Minibinder designs against a lipoyl-binding domain-containing protein from Planctomycetota

Target sequence: MTREILTLRVRREGEHVLVEAPSVGHFTESVAPGGALLAGAKAGVLITLGRAFDLVVPEGVAGVVDGPVHERVHAPVGYGTLLYRLRPLEGASAAQASAAAQESKGAPTFRSPSAGRFWHRAAPGEPALAKAGDVIEAGKPLGLIEVMKTFTLVTYQPTGGLPARARIVRVLASDGAEVAEKAPLFELEPA

Starting binder sequence: QSREDRILEKYSFEIQGEDGEKLREKLGGKPESEWTKEDHKIYDREFEKIYKKIERSYKKELAQ

Modelled complex:
Amino acid sequence: MTREILTLRVRREGEHVLVEAPSVGHFTESVAPGGALLAGAKAGVLITLGRAFDLVVPEGVAGVVDGPVHERVHAPVGYGTLLYRLRPLEGASAAQASAAAQESKGAPTFRSPSAGRFWHRAAPGEPALAKAGDVIEAGKPLGLIEVMKTFTLVTYQPTGGLPARARIVRVLASDGAEVAEKAPLFELEPA
Amino acid sequence: QSREDRILEKYSFEIQGEDGEKLREKLGGKPESEWTKEDHKIYDREFEKIYKKIERSYKKELAQ
């Protein structure tokens, strides 16, 4: 099951970053004080009007959760309700956050949109839909995800900072491999 | 933006509307940091009433 994404609202107040709910609903899976939040990280789940969204930290935001403590499993929140106050990253924590951010930016990686079994080709005996060296753009078929004998075409979607036009450097997931949501499938480079 | 996403966005602010203002007045206009345990119970109860109204309106508009 793939959950949709909402980007958290942020505003700055002195050295702190205030992270606020982007919609009315129920907030869960909070990060405890002391936890680090980095750009692109999941910072909880918002259930709003029958839909569930992963809450994602926007670009340019990083910090350590200073509070509040979220003790409730499904806390009612409105638009703009404070979810987290972030204090600046310190020495070693800042170094770890920079290294992690740099590692995740090392090579653009296309990741699986869902869990399931990843297949390279549409049928036995046919060529792989995508292979190392191929240049791809939005909509290029890359493979199939099988869930309970239902096959869904995986196409290139250059979201999350992926290049609009990319060359496949290598195929990371084996043909027929069981993959989790967001498992790496293809290592890319800008073309 | 899909029609469903536009409608969701429209209703995302509804707790800040008239019903939300009445709820805040019922709590004495206090910031959440000053709420007692009883204030939280009142908020939770009334929030769910308002939220159900929002959800019904959202679903009705989607069905149009």

All structures and binding effects described here came from computation, and none was measured.

1. The replacements Y11L, F13V and Q16M, in the binder's first helix, were predicted to impair binding severely. Y11 had only grazed the target, but F13 and Q16 had both rested on target Y79, with Q16 hydrogen-bonding to its backbone. Methionine could not supply that side-chain bond, which may partly explain why the model found no reliable pose. The starting design remained the incumbent, the best so far.

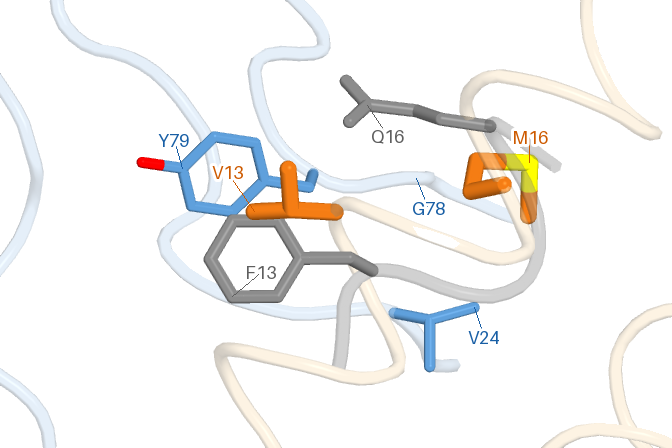
Q16M and F13V near target V24, G78 and Y79, with old side chains in gray, new ones in orange and target residues in blue. In every panel, a dashed line is a polar contact in that particular model; some don't hold up in repeat predictions, and the text doesn't count them.

2. With F13K and Q16N in the same helix, the design was more likely to bind, by the model. Lysine still lay against target Y79, as its long aliphatic stem allowed, and the shorter amide of asparagine preserved the backbone hydrogen bond while giving up glutamine's packing. No added contact accounted for the gain. Both replacements were carried forward in the new incumbent.

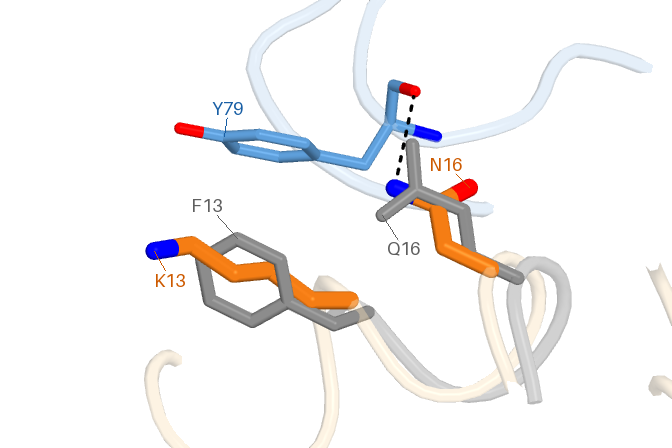
Q16N and F13K beside target Y79.

3. F47A and E48K, neighbors in the binder's third helix, made the modelled interface deteriorate sharply. F47 had covered target V24, P76 and V77, and binder E48 had hydrogen-bonded to target H26. Alanine left little to cover that nonpolar patch, while lysine replaced a hydrogen-bond acceptor with a positively charged donor. Either could have cost the design its dependable pose, and the incumbent stayed.

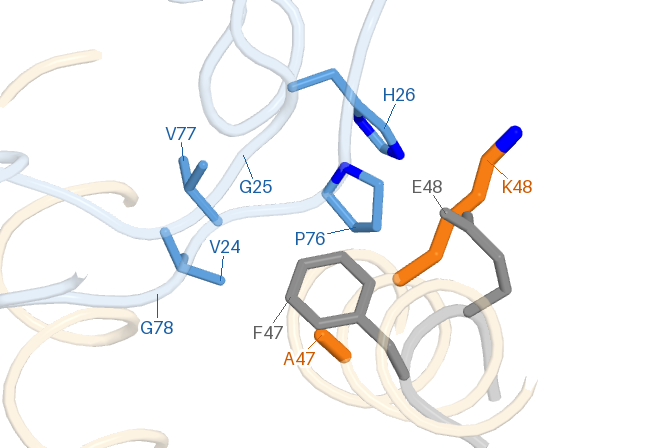
F47A and E48K, laid onto the earlier pose, with target V24, H26, P76 and V77.

4. The design carrying F47P and I54L in the third helix was far inferior to the incumbent by the score. It could not be placed on the target with confidence. Proline removed the aromatic ring and probably disturbed the helix too, a harsher change than exchanging the isoleucine against target L49 for its isomer, though the two were not tested apart.

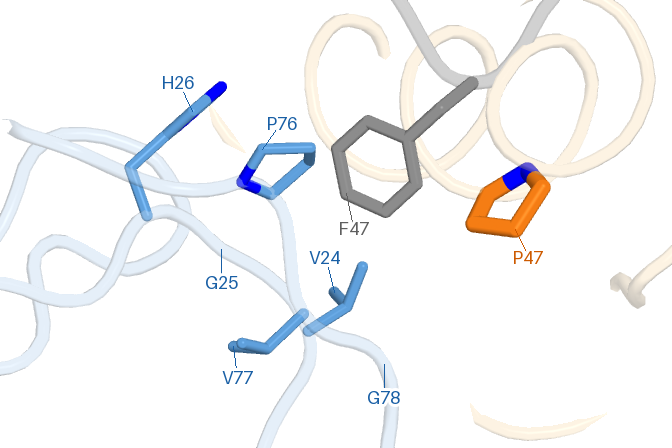
F47P, laid onto the earlier pose, with target V24, P76 and V77.

5. Combining K13L in the first helix with F47I in the third left the design much less likely to bind, by the model. L13 kept the contact with target Y79. I47 reached target P76 and V77 but no longer V24, and binder S12 and Y43 lost their packing on target S23 and P76. Fresh contacts elsewhere did not compensate, and neither replacement was kept.

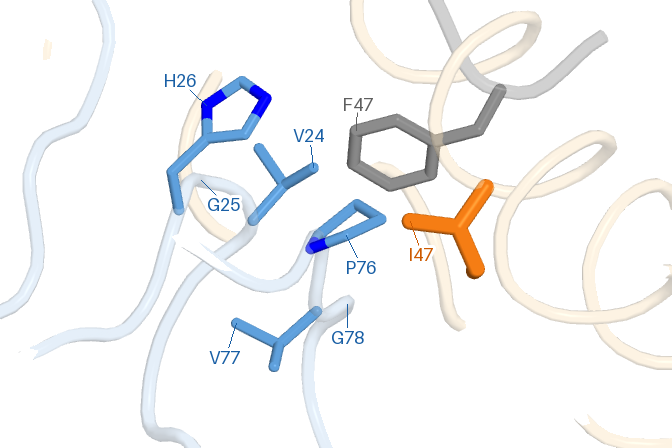
F47I among target V24, P76 and V77.

6. K13L paired with F47Y left predicted binding essentially unchanged. Tyrosine retained the packing on target V24, P76 and V77 and added hydrogen bonds to the backbone of G25 and V77. This design differed from the previous one only at position 47, so tyrosine clearly scored above isoleucine there, probably because its ring spanned the whole patch. The incumbent kept K13 and F47.

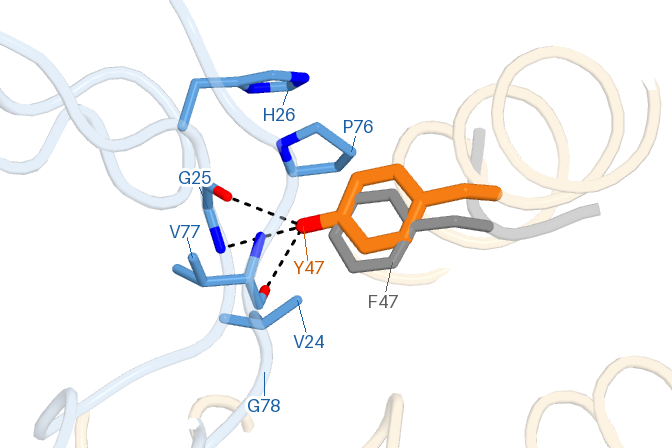
F47Y among target V24, G25, P76 and V77.

7. F47V and E48Y, both in the third helix, were predicted to impair binding greatly. No trustworthy pose emerged. Valine was probably too short to replace the ring against the target, and a tyrosine at binder position 48 did not make up for losing both that ring and the carboxylate that had met target H26. The incumbent was retained.

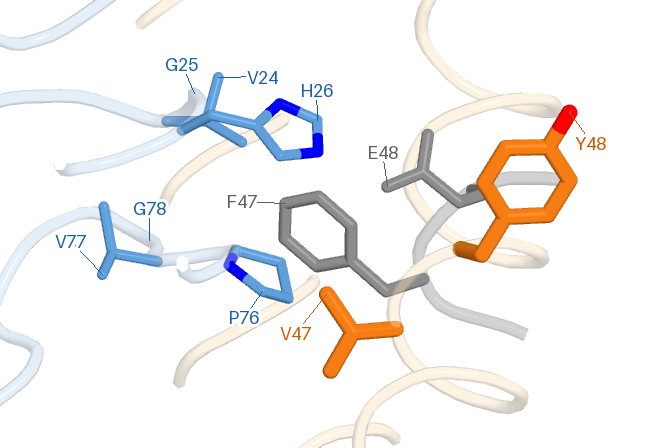
F47V and E48Y with target V24, H26, P76 and V77.

8. After I15Y in the first helix and G29N in a binder loop, the modelled interface improved. Y15 lay on target V24 and G78 as isoleucine had, perhaps covering them better with its flat ring. Position 29 made no lasting target contact either way. Elsewhere, binder Y43 gained a hydrogen bond to the backbone of target P76, and binder E55 settled against target L49. The pair shared the credit and entered the incumbent together.

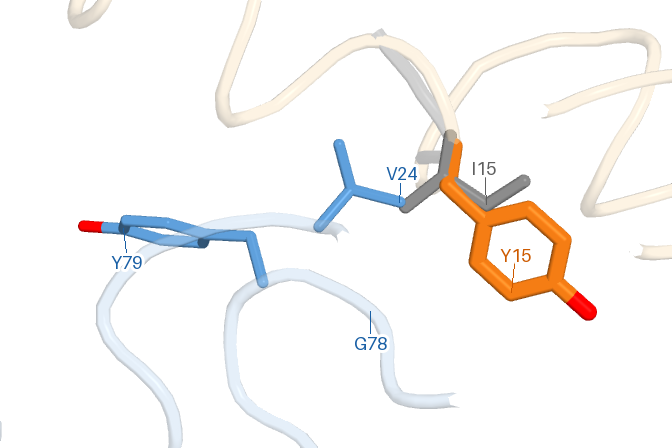
I15Y beside target V24, G78 and Y79.

9. D5Y in the first helix and F47L in the third gave a design that was far inferior by the score. Binder D5 had formed a salt bridge with target R51, while also sitting close to the like charge of target E4. Tyrosine removed both the attraction and the repulsion, and leucine offered the V24 patch a smaller, nonplanar surface. The pose became uncertain, and both were dropped.

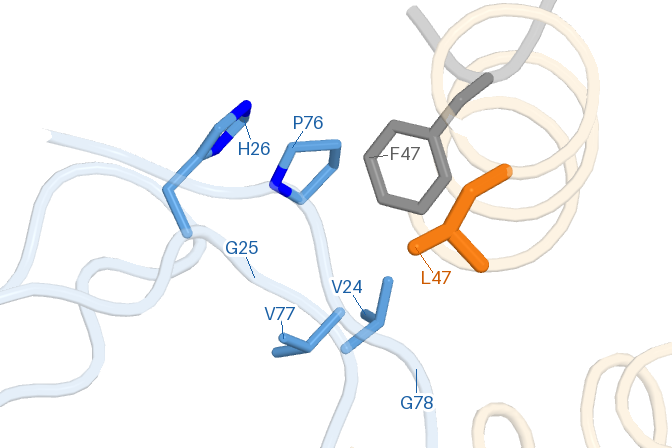
F47L with target V24, P76 and V77.

10. With L8P in the first helix and Y58F in the third, predicted binding was heavily impaired. L8 had nestled against target T48, L49 and F53; proline held no steady contact and probably distorted the helix. F58 still touched target L49, but the binder shifted, bringing its I7 onto target T48 and F53 and breaking the salt bridge from its E4 to target R51. The incumbent stood.

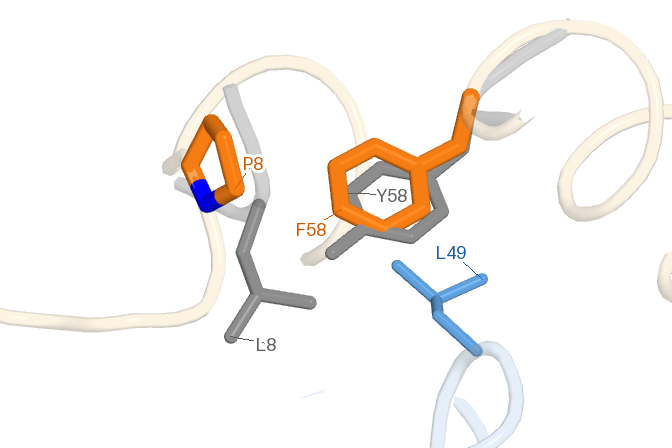
L8P and Y58F with target L49, the old binder laid onto the new pose.

11. The first-helix replacements S12Y and Y15V made the design far less likely to bind, by the model. S12 had sat against target S23, close enough for a backbone-to-backbone hydrogen bond with V24. Tyrosine may have crowded that approach, while valine at 15 offered less cover for target V24 and G78. The design had no credible pose and was set aside.

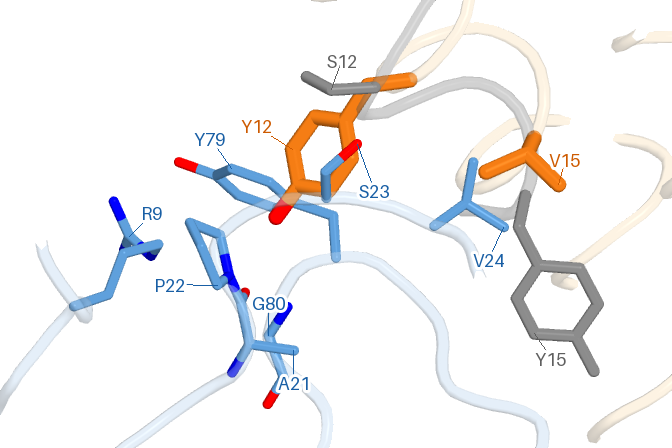
S12Y and Y15V, laid onto the earlier pose, near target P22, S23, V24 and Y79.

12. K13R and Y15R in the first helix, together with Y58F in the third, caused a large deterioration of the modelled interface. R13 and F58 preserved the contacts with target Y79 and L49. R15, however, left target V24 and G78, plausibly because a charged, flexible side chain suited that nonpolar surface poorly. The backbone bond between binder S12 and target V24 also disappeared. The incumbent was unchanged.

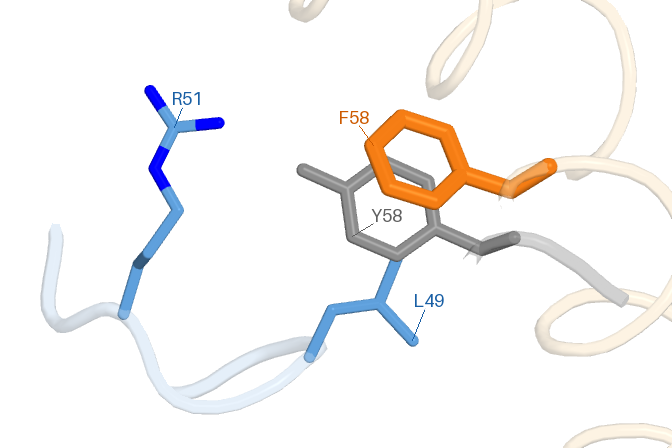
Y58F near target L49 and R51.

13. A design with E4Q and S12L in the first helix and Y58S in the third was greatly inferior by the score. Glutamine removed the charge that had paired with target R51, leucine added bulk at the close approach to target S23 and V24, and serine removed the ring resting on target L49. With no convincing pose, their effects could not be separated, and none was adopted.

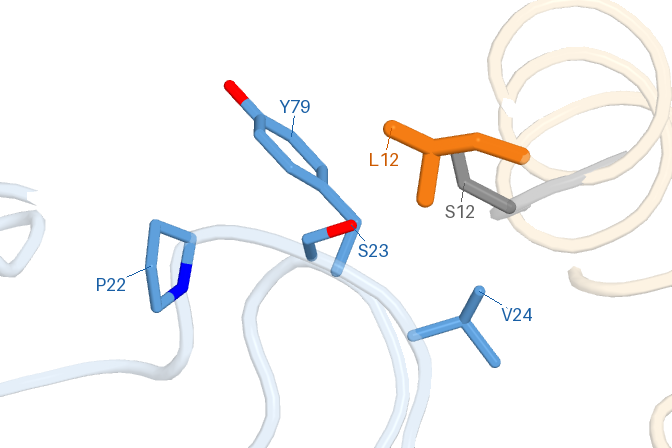
S12L near target P22, S23, V24 and Y79.

14. K13F and N16W in the first helix, plus Y58F in the third, were predicted to impair binding substantially. F13 only brushed target P22, S23 and Y79, and W16 made no stable contact, forfeiting asparagine's bond to the Y79 backbone. F58 stayed on target L49, but binder E48 lost its hydrogen bond to target H26. Larger rings had bought no better packing around target Y79, and the incumbent remained.

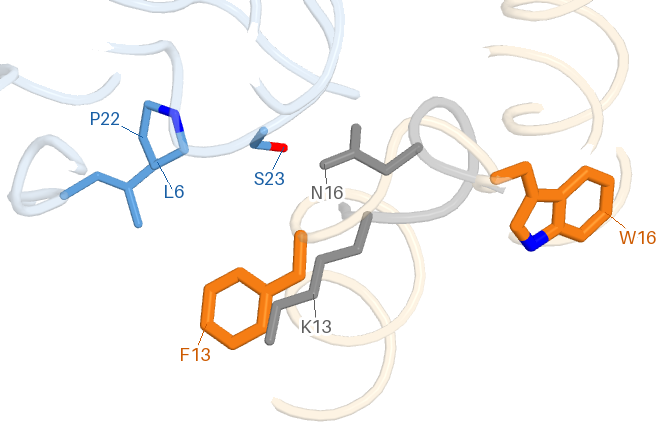
N16W and K13F near target L6, P22 and S23, the old binder laid onto the new pose.

15. When S12M and N16W in the first helix accompanied I54V in the third, the modelled interface deteriorated markedly. M12 reached target L6, S23 and F53 and bonded to S23, but lost serine's backbone bond to V24. W16 packed on target G78 and Y79 without asparagine's hydrogen bond, and the shorter V54 scarcely reached target L49. The added nonpolar contact apparently could not offset these losses, so the design was discarded.

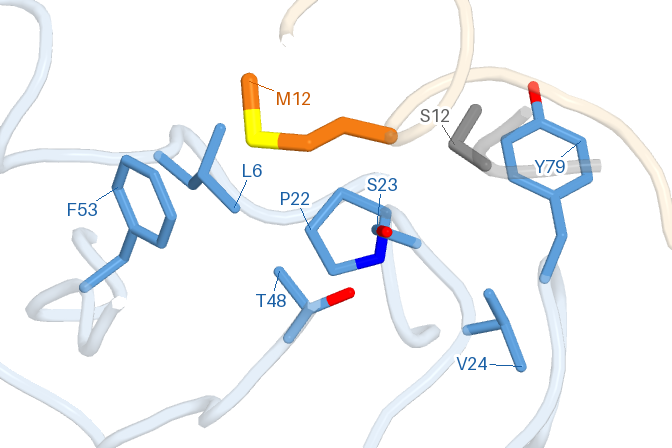
S12M among target L6, S23, V24 and F53.

16. Q1P at the binder's N-terminus, with Y15H and N16G in the first helix, produced a design much less likely to bind, by the model. Position 1 stayed clear of the target. The smaller, more polar H15 lost tyrosine's hold on target V24 and G78, and G16 had no side chain to offer the Y79 backbone. New hydrogen bonds from binder S12 were not enough to displace the incumbent.

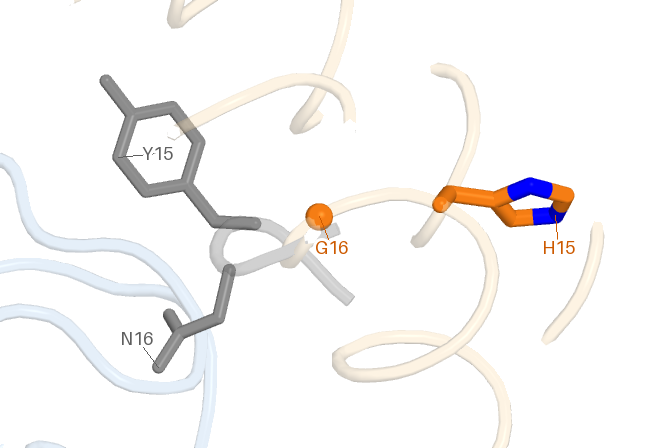
Y15H and N16G, with the old binder laid onto the new pose and no target residue near enough to be drawn.

17. L8F in the first helix, W35F in a loop and H40F in the third helix were predicted to improve binding. F8 kept leucine's contacts with target T48, L49 and F53 and extended to L6, probably filling that hydrophobic patch more fully. F40 packed on target R72, where histidine had made no steady contact, while position 35 remained off the interface. Binder E55 gained a hydrogen bond to the backbone of target G50, although binder E4 lost its salt bridge to target R51. All three replacements passed into the incumbent, their individual contributions unresolved.

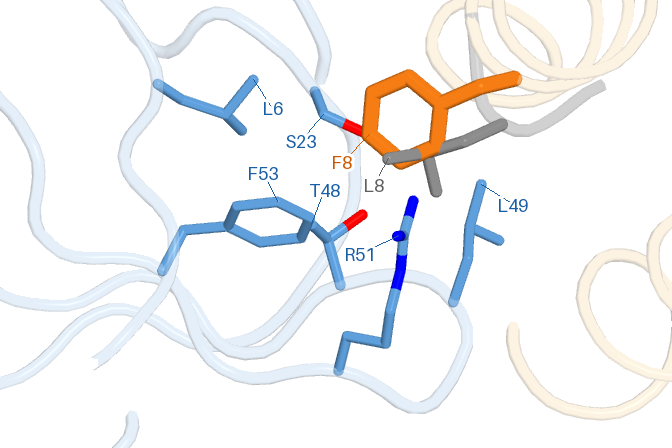
L8F among target L6, T48, L49 and F53.

18. With D44E, F47M and Y58H in the third helix, the design was far inferior by the score. Glutamate kept the charge that had paired with target R72 but lengthened its reach. Methionine replaced the ring on target V24, H26, P76 and V77 with a flexible chain, and histidine put a more polar group in the position facing target L49. The model could not settle on a pose, and the incumbent held.

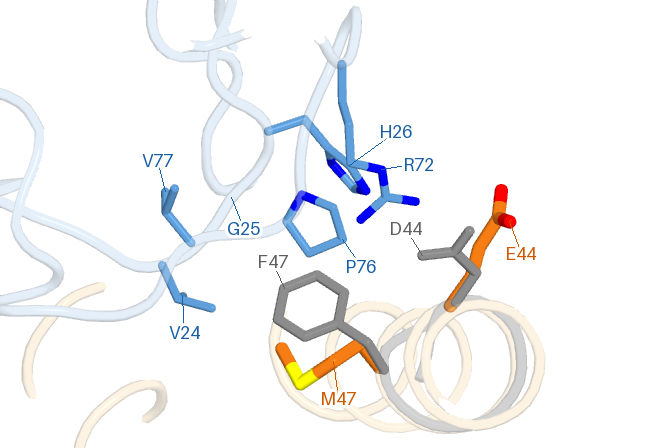
F47M and D44E, laid onto the earlier pose, with target V24, H26, R72, P76 and V77.

The best design overall was design 17, which carried L8F, F13K, I15Y, Q16N, G29N, W35F and H40F. It was far superior to the start by the score, and its interface was predicted with confidence.

Final binder sequence: QSREDRIFEKYSKEYNGEDGEKLREKLGNKPESEFTKEDFKIYDREFEKIYKKIERSYKKELAQ

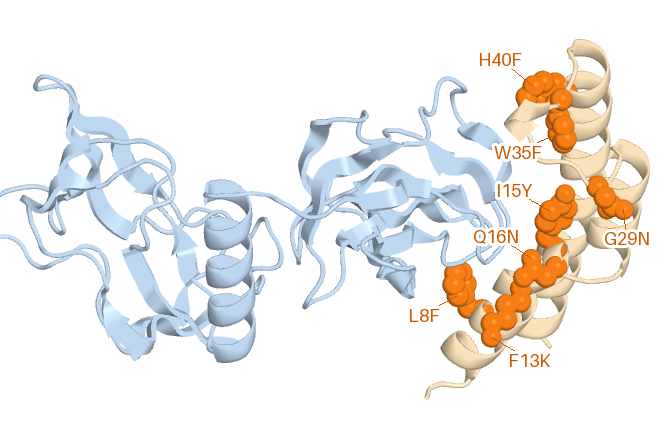
The final complex, with the target in pale blue, the binder in pale orange and side chains differing from the start as orange spheres.

The predictions favored an aromatic ring at binder position 47, over target V24, H26, P76 and V77. Phenylalanine or tyrosine served, whereas every design with a nonaromatic residue there fared far worse, though always alongside another replacement. They also favored large hydrophobic side chains at binder 8, against target L6, T48, L49 and F53, and at 15, against V24, with phenylalanine and tyrosine respectively in the best design.

Polar contacts with the target's backbone mattered too, by inference: the model preferred a small serine at binder 12, close to target V24, and an amide at 16, bonded to Y79. Position 13 appeared more tolerant, and the salt bridge from binder E4 to target R51 was absent from the best design.

The third helix supplied further support, never tested singly: F40 and D44 at target R72, Y43 at P76, E48 at H26, Y51 across V24 to H26 and bonded to the L49 backbone, and E55 and Y58 at L49. On these predictions, the choices to avoid were losing the ring at binder 47, bulk at 12, small or charged residues at 15, losing the amide at 16, and proline within either contacting helix.